Researcher: The target is a DUF3969 domain-containing protein from Bacillota, with this sequence: MKLILEANEKVINERILAILELGLLTALSNNVISIEECEGYLFNPYIMKLLNKNKINTEIINIIHEGCELEDIQSLLPDKLTENIERLNKKCLKILEILEKPEFPIDKLIEKSK

The starting design is an 84-residue minibinder: MLEYEFVSENNRLVIYFDDDDGVVIYVYQFGGEPIPFKRLGENIIRQLREEGADIDEVFEKLAKRAIIKFDKWREIFDRYLRRQ

A model of the two together, with the target as the first chain:
Amino acid sequence: MKLILEANEKVINERILAILELGLLTALSNNVISIEECEGYLFNPYIMKLLNKNKINTEIINIIHEGCELEDIQSLLPDKLTENIERLNKKCLKILEILEKPEFPIDKLIEKSK
Amino acid sequence: MLEYEFVSENNRLVIYFDDDDGVVIYVYQFGGEPIPFKRLGENIIRQLREEGADIDEVFEKLAKRAIIKFDKWREIFDRYLRRQ
Repeated sequence: MKLILEANEKVINERILAILELGLLTALSNNVISIEECEGYLFNPYIMKLLNKNKINTEIINIIHEGCELEDIQSLLPDKLTENIERLNKKCLKILEILEKPEFPIDKLIEKSK
Repeated sequence: MLEYEFVSENNRLVIYFDDDDGVVIYVYQFGGEPIPFKRLGENIIRQLREEGADIDEVFEKLAKRAIIKFDKWREIFDRYLRRQ
């Protein structure tokens, strides 16, 4: 089974990205996923390049950039890791409050055959 | 600007610290052209300064972790590029 999150509108793309960032940071803050898993999904330089190319809201990209730094914080400033994850989580919530809400946010998760 | 160079079999990893911007830039060559890999943002640099971080220890840790991370992300990038 192949599931795809499909969004053709910038407003919806930005909202879904902010929700994904929030979900990953929340799971990370509760120790149910690892930083490495977050990097595999979203917090990596390839995603930053992709979003930058498509001119996605810079605050969304900045959260991803700071997410890429979490491993460095774990290595260099381990006592600061939890507060940095919580700070980013709060930034995601603030972004969702501010972002434009889509008029019709339905049918975005679809199944695709091989 | 402080530069730290680490060489592996197929890669050259260069790490430097730009004091003016507080940025550490990873630059490496893979098969030819150098590719920017990672840059530390203002937030982590500020926190390092607040903690009085030893710059030599920071660069050593960054170099060791960058090699591991580059190999992992290279596989991810190669996979995505092949599907382009």

How does it sit?

Modeller: All structures and outcomes here are computed rather than measured, reflecting how a prediction rates each variant's interface. Both binder helices lie against a mostly helical surface. In the first, Ile44 and Leu48 cover target Ile73, Leu76 and Leu77. In the second, Arg65 and Lys69 pair with target glutamates, while Trp73, Phe77 and Tyr80 gather around target Pro45 and Tyr46.

Researcher: What does Asn43→Arg + Tyr80→Ile do?

Modeller: The pair is computed to be neutral and is not kept. In the first helix, Arg43 preserves the hydrogen bond to target Asn84 and adds a salt bridge to target Glu66, perhaps offset by repulsion from target Arg87. Ile80 touches target Tyr46, as the tyrosine does.

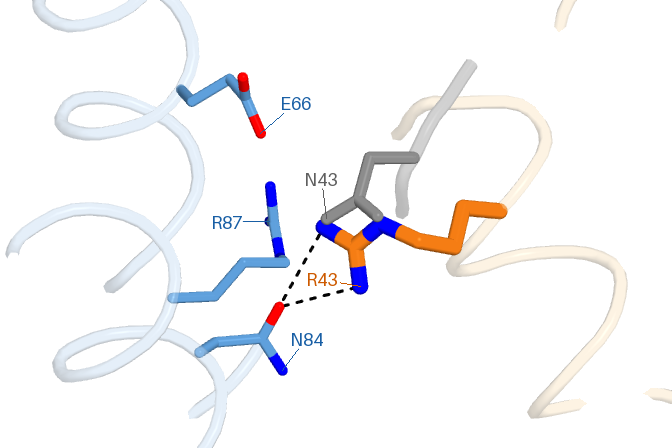
Asn43→Arg, with the old side chain gray, the new one orange, and target Glu66, Asn84 and Arg87 blue. The close-ups each come from a single predicted structure, whose polar contacts are dashed; a bond that most other predictions lack is treated as absent in the text.

Researcher: And Asn43→Met + Lys61→His?

Modeller: That is computed to be unfavorable. Originally Asn43 bonds to target Asn84, and Lys61 in the second helix rests on target Leu76. This design cannot be placed reliably, so its contacts offer no explanation.

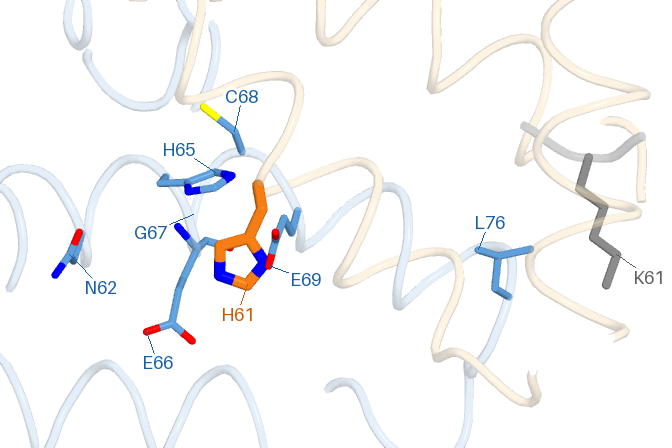
Lys61→His overlaid on the earlier pose, with target residues including His65, Glu69 and Leu76.

Researcher: What about Leu40→Asp, in the fourth strand?

Modeller: It is computed to be strongly favorable, giving a new working design. Leucine only grazes target Glu69 and Asp72, and aspartate has no lasting contact. Elsewhere, binder Arg65 gains a salt bridge to target Asp72, and binder Lys72 meets target Glu39. The benefit may come indirectly, through how the binder settles.

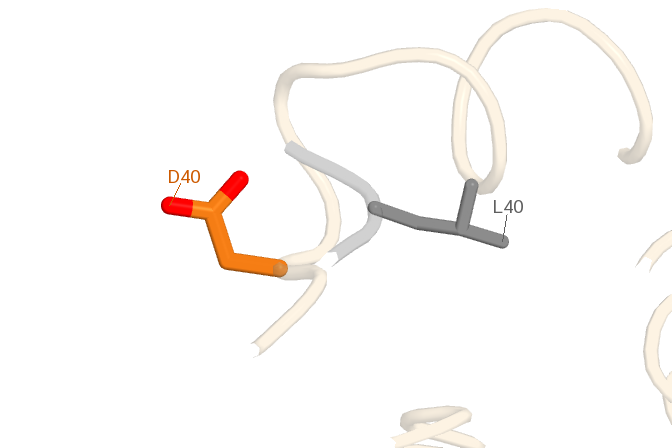
Leu40→Asp, with the old binder overlaid on the new pose and no target residue close enough to draw.

Researcher: How does Glu5→Val + Arg39→Met fare on that background?

Modeller: Computed to be favorable, the pair is carried forward. In the fourth strand, Arg39 by now forms salt bridges with target Glu69 and Asp72. Methionine instead nestles against target Pro45, Met48, His65 and Cys68, a largely nonpolar patch suited to its flexible, oily chain. Position 5, in the first strand, stays off the interface, though its contribution cannot be separated out.

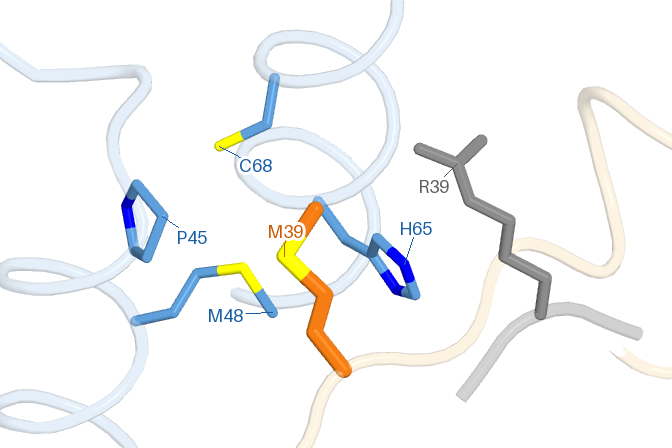
Arg39→Met beside target Pro45, Met48, His65 and Cys68, with the old binder overlaid on the new pose.

Researcher: What happens with Trp73→Ser?

Modeller: This is computed to be strongly unfavorable. The broad tryptophan ring spans target Glu39, Asn44 and Pro45, whereas serine scarcely reaches the proline. Binder Met39 also loses target Pro45 and Met48, suggesting that the ring anchors neighboring packing too.

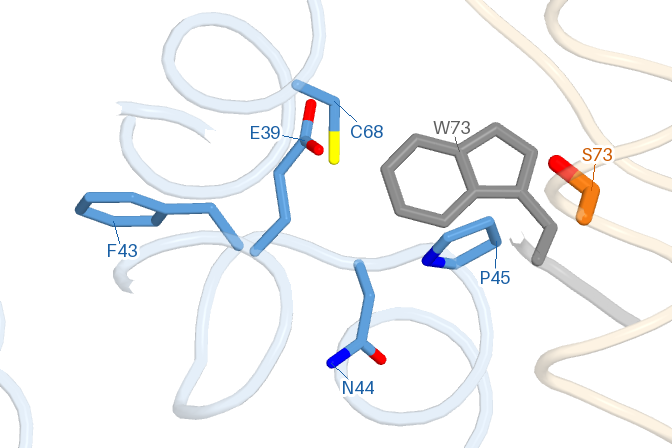
Trp73→Ser with target Glu39, Phe43, Asn44, Pro45 and Cys68.

Researcher: And Glu33→Lys, in a loop?

Modeller: The charge reversal is computed to be neutral, so Glu33 stays. Its salt bridge to target Lys49 disappears and lysine finds no stable partner, which suggests that this bridge contributes little.

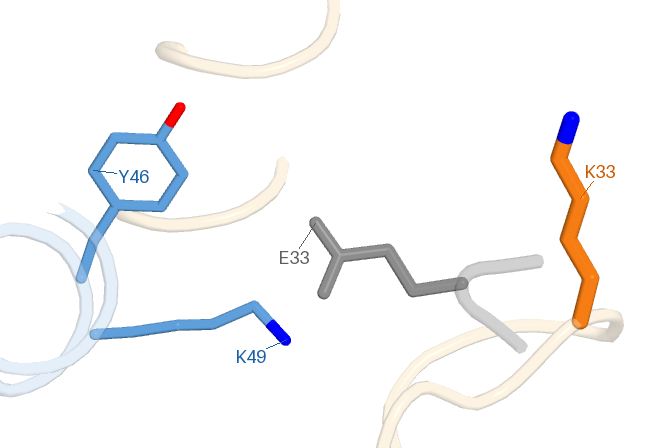
Glu33→Lys with target Tyr46 and Lys49.

Researcher: What does Lys69→Tyr do?

Modeller: It is computed to be unfavorable. Lysine lies along target Glu71 and pairs with target Asp72. Tyrosine hydrogen-bonds to that glutamate but gives up the charge pair, and binder Arg65 loses its own bridge to target Glu71. The bulky ring may fit this acidic patch poorly.

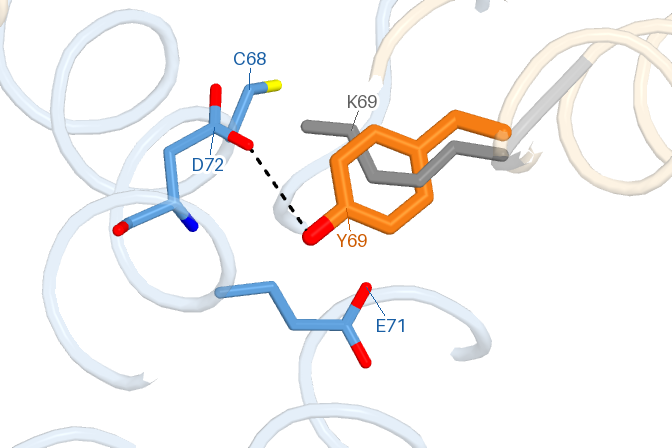
Lys69→Tyr with target Cys68, Glu71 and Asp72.

Researcher: How about Gln47→Asn, in the first helix?

Modeller: Shortening the side chain is computed to be unfavorable. Glutamine hydrogen-bonds to target Asn84. Asparagine, one carbon shorter, apparently cannot reach it and leans on target Leu77 and Lys80 instead. Binder Met39 also loses some packing.

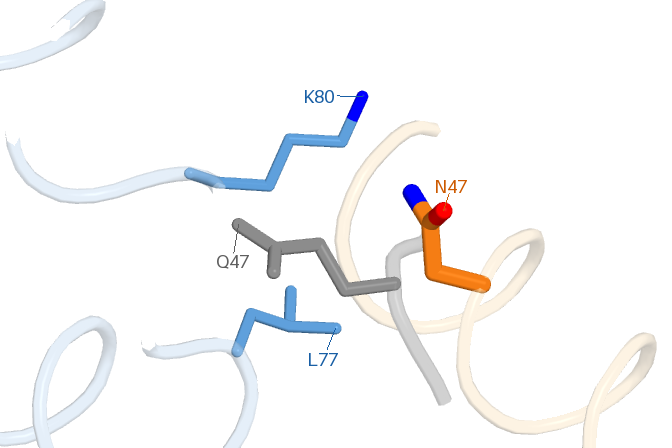
Gln47→Asn beside target Leu77 and Lys80, with the old binder overlaid on the new pose.

Researcher: And Ile45→Val, in the same helix?

Modeller: That is computed to be favorable and joins the working design. Neither residue consistently touches the target. Binder Lys69 gains packing against target Asp72, so a subtle helix adjustment is possible, but the contacts do not establish a cause.

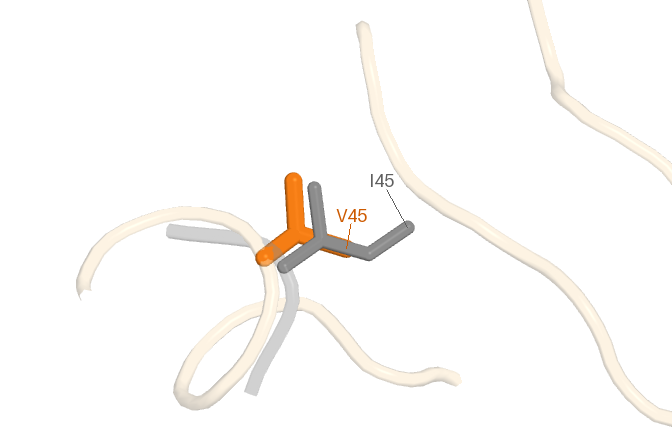
Ile45→Val, with no target residue near enough to show.

Researcher: What comes of Leu48→Phe?

Modeller: The mutation is computed to be unfavorable. Both side chains cover target Leu76 and Leu77, but with phenylalanine, binder Glu51 loses target Leu77 and binder Arg65 loses target Asp72. Despite new salt bridges elsewhere, the larger ring probably disturbs a close fit.

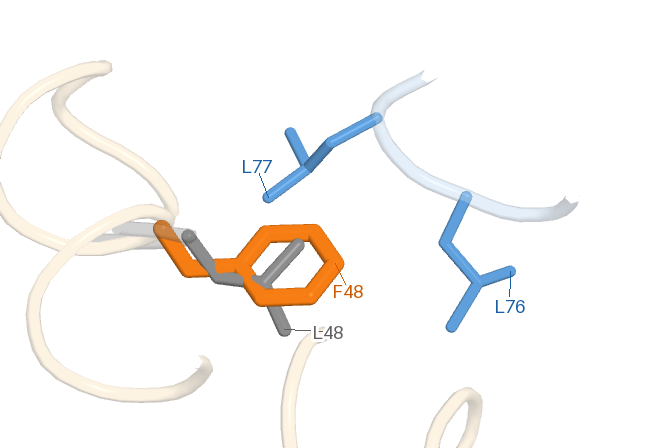
Leu48→Phe with target Leu76 and Leu77.

Researcher: What about Lys69→Arg?

Modeller: It is computed to be neutral, and lysine stays. Lysine pairs with target Asp72 and bonds to the backbone of target Cys68. Arginine pairs with target Glu39 and Glu71 instead, apparently an even trade.

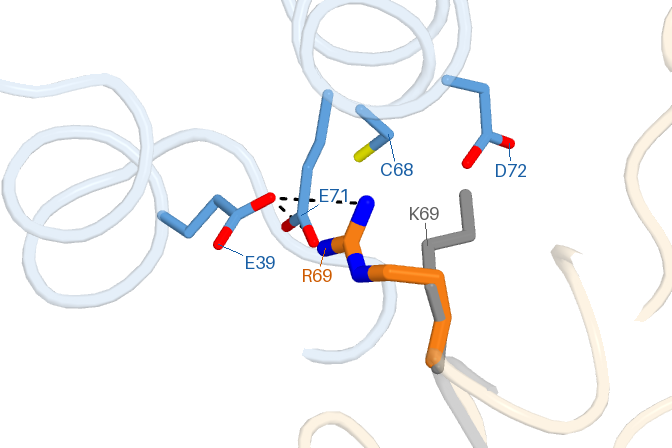
Lys69→Arg with target Glu39, Cys68, Glu71 and Asp72.

Researcher: And Gly41→Lys, in the loop before the first helix?

Modeller: This one is computed to be unfavorable. Glycine only brushes target Glu69, while lysine forms a salt bridge with it. However, binder Asn43 loses packing on target Glu66, and binder Lys69 leaves target Asp72 for nearby glutamates. The loop may need glycine's small size or backbone freedom more than a charge pair.

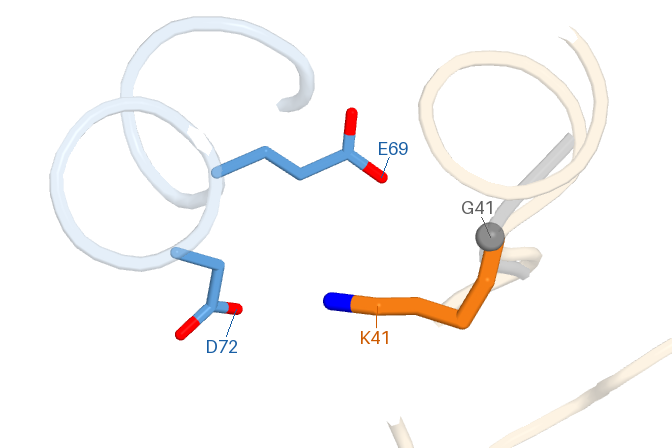
Gly41→Lys with target Glu69 and Asp72.

Researcher: How does Gln29→Lys fare, in the third strand?

Modeller: Computed to be neutral, it is left out. Neither side chain engages the target steadily, and the other contacts are unchanged.

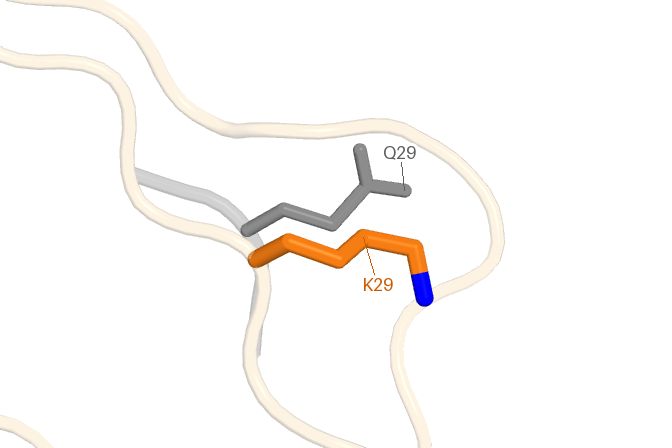
Gln29→Lys, with no target residue near enough to show.

Researcher: What does Gly31→Leu + Gly41→Lys do?

Modeller: Together they are computed to be unfavorable. Loop position 31 stays off the interface. Lys41 again pairs with target Glu69 while binder Asn43 and Lys69 lose packing, much as with Gly41→Lys alone.

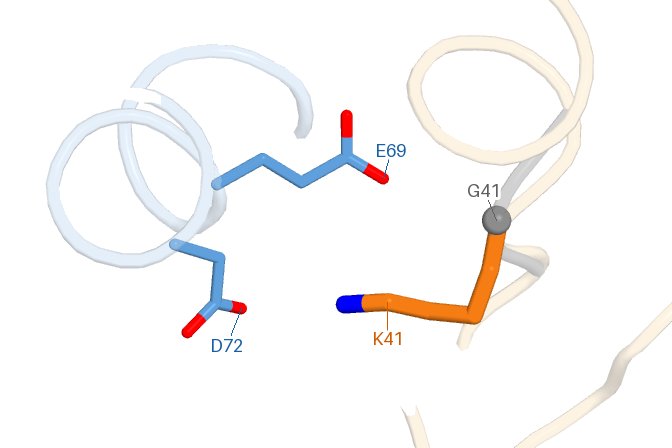
Gly41→Lys in the double mutant, with target Glu69 and Asp72.

Researcher: And Gln47→Tyr + Tyr80→Leu?

Modeller: That combination is computed to be strongly unfavorable. Tyr47 keeps the hydrogen bond to target Asn84 and adds packing on target Leu77 and Lys80, while Leu80 still touches target Tyr46. But binder Leu48 loses target Leu76, and binder Glu51 loses its bridge to target Lys80. Crowding by Tyr47 is plausible, though neither mutation is tested alone.

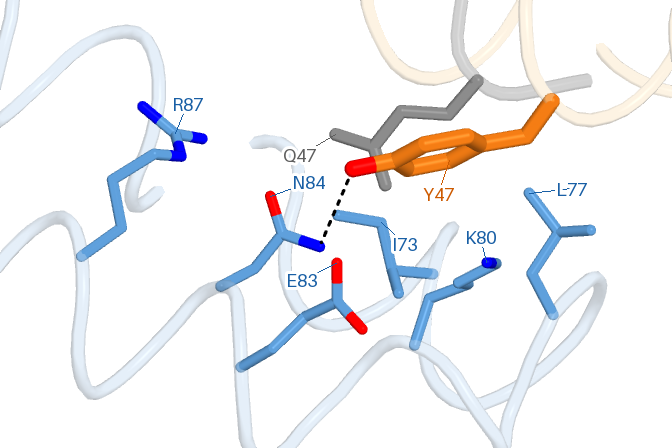
Gln47→Tyr with target residues including Leu77, Lys80 and Asn84.

Researcher: What about Gln47→Met + Phe77→Tyr?

Modeller: This too is computed to be strongly unfavorable. Met47 touches target Ile73 and Asn84 without glutamine's hydrogen bond. Tyr77, with its added hydroxyl, keeps target Tyr46 but loses target Pro45. Either loss, or both, could matter.

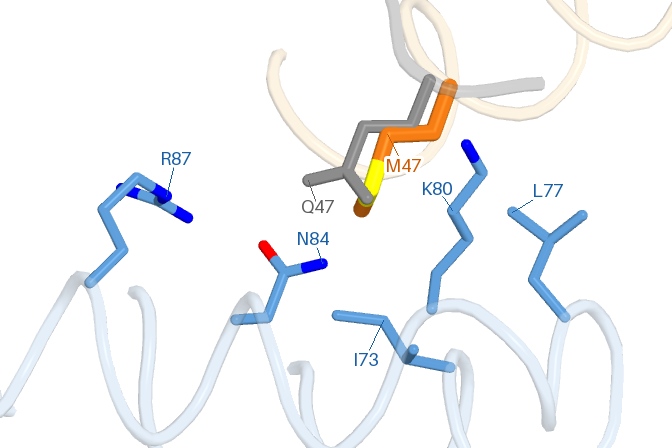
Gln47→Met with target residues including Ile73, Leu77 and Asn84.

Researcher: How does Tyr4→Phe + Asn43→His turn out?

Modeller: The pair is computed to be unfavorable. Position 4, in the first strand, has no regular target contact either way. In the working design, Asn43 both touches and hydrogen-bonds to target Glu66, and histidine keeps only the packing. The lost bond may matter, but so might a change within the binder's fold.

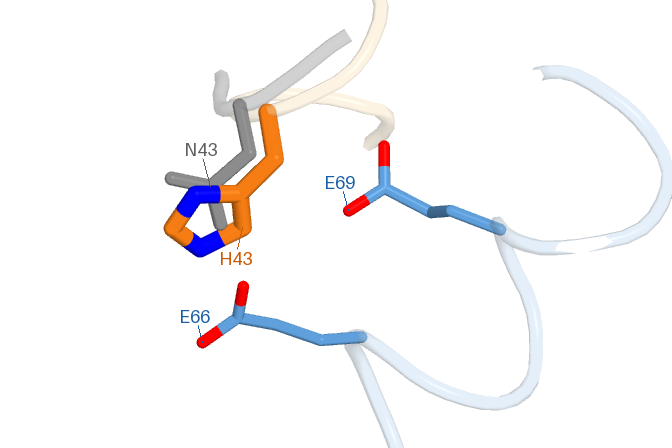
Asn43→His with target Glu66 and Glu69.

Researcher: And Gly41→Met?

Modeller: It is computed to be unfavorable. Methionine lies against target Glu69, which glycine hardly reaches, and binder Ile44 gains a backbone hydrogen bond to the same residue. Since charged and nonpolar replacements both fare worse, size or backbone shape is the likelier issue.

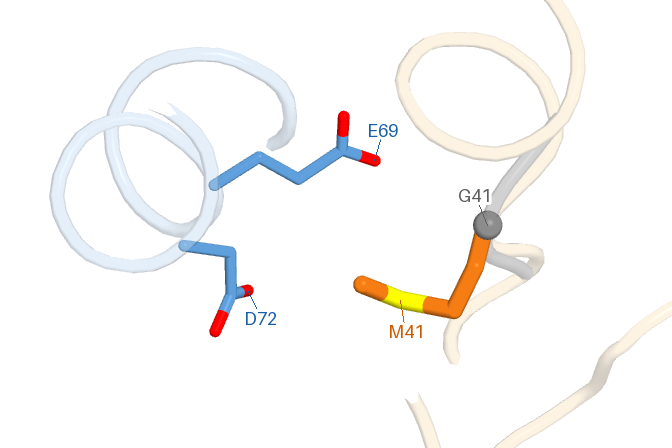
Gly41→Met with target Glu69 and Asp72.

Researcher: What does Lys69→Asn do?

Modeller: The swap is computed to be neutral and is not adopted. Asparagine replaces the salt bridge to target Asp72 with a hydrogen bond, and binder Trp73 gains contact with target Cys68. A positive charge therefore seems optional here.

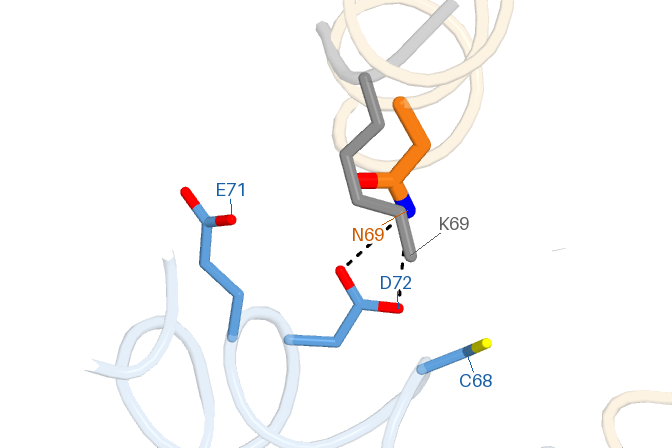
Lys69→Asn with target Cys68, Glu71 and Asp72.

Researcher: Which design is best overall?

Modeller: The one carrying Glu5→Val + Arg39→Met + Leu40→Asp + Ile45→Val. This set is computed to be strongly favorable relative to the start, with a confidently predicted interface. Its sequence is: MLEYVFVSENNRLVIYFDDDDGVVIYVYQFGGEPIPFKMDGENIVRQLREEGADIDEVFEKLAKRAIIKFDKWREIFDRYLRRQ

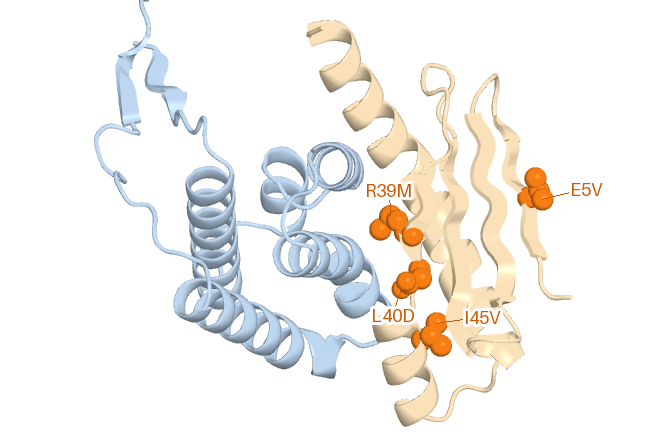
The final complex, with the target pale blue, the binder pale orange, and side chains that differ from the start as orange spheres.

Researcher: So what does this target want from a binder?

Modeller: The predictions favor nonpolar packing on either side of an acidic patch. On one side, binder Phe37, Met39, Trp73 and Phe77 surround target Pro45, with the clearest evidence for the large ring at 73. On the other, aliphatic Ile44 and Leu48 cover target Ile73, Leu76 and Leu77. Between them, binder Arg65 and Lys69 meet target Glu71 and Asp72, although arginine or asparagine serves about as well at 69.

They also favor binder Gln47 reaching target Asn84, glycine at 41, and Asp40 and Val45, whose side chains seem to help indirectly. They argue against shrinking Trp73 to serine, shortening Gln47, placing long side chains at 41, or putting aromatic rings at 48 or 69, even where the replacement brings new contacts.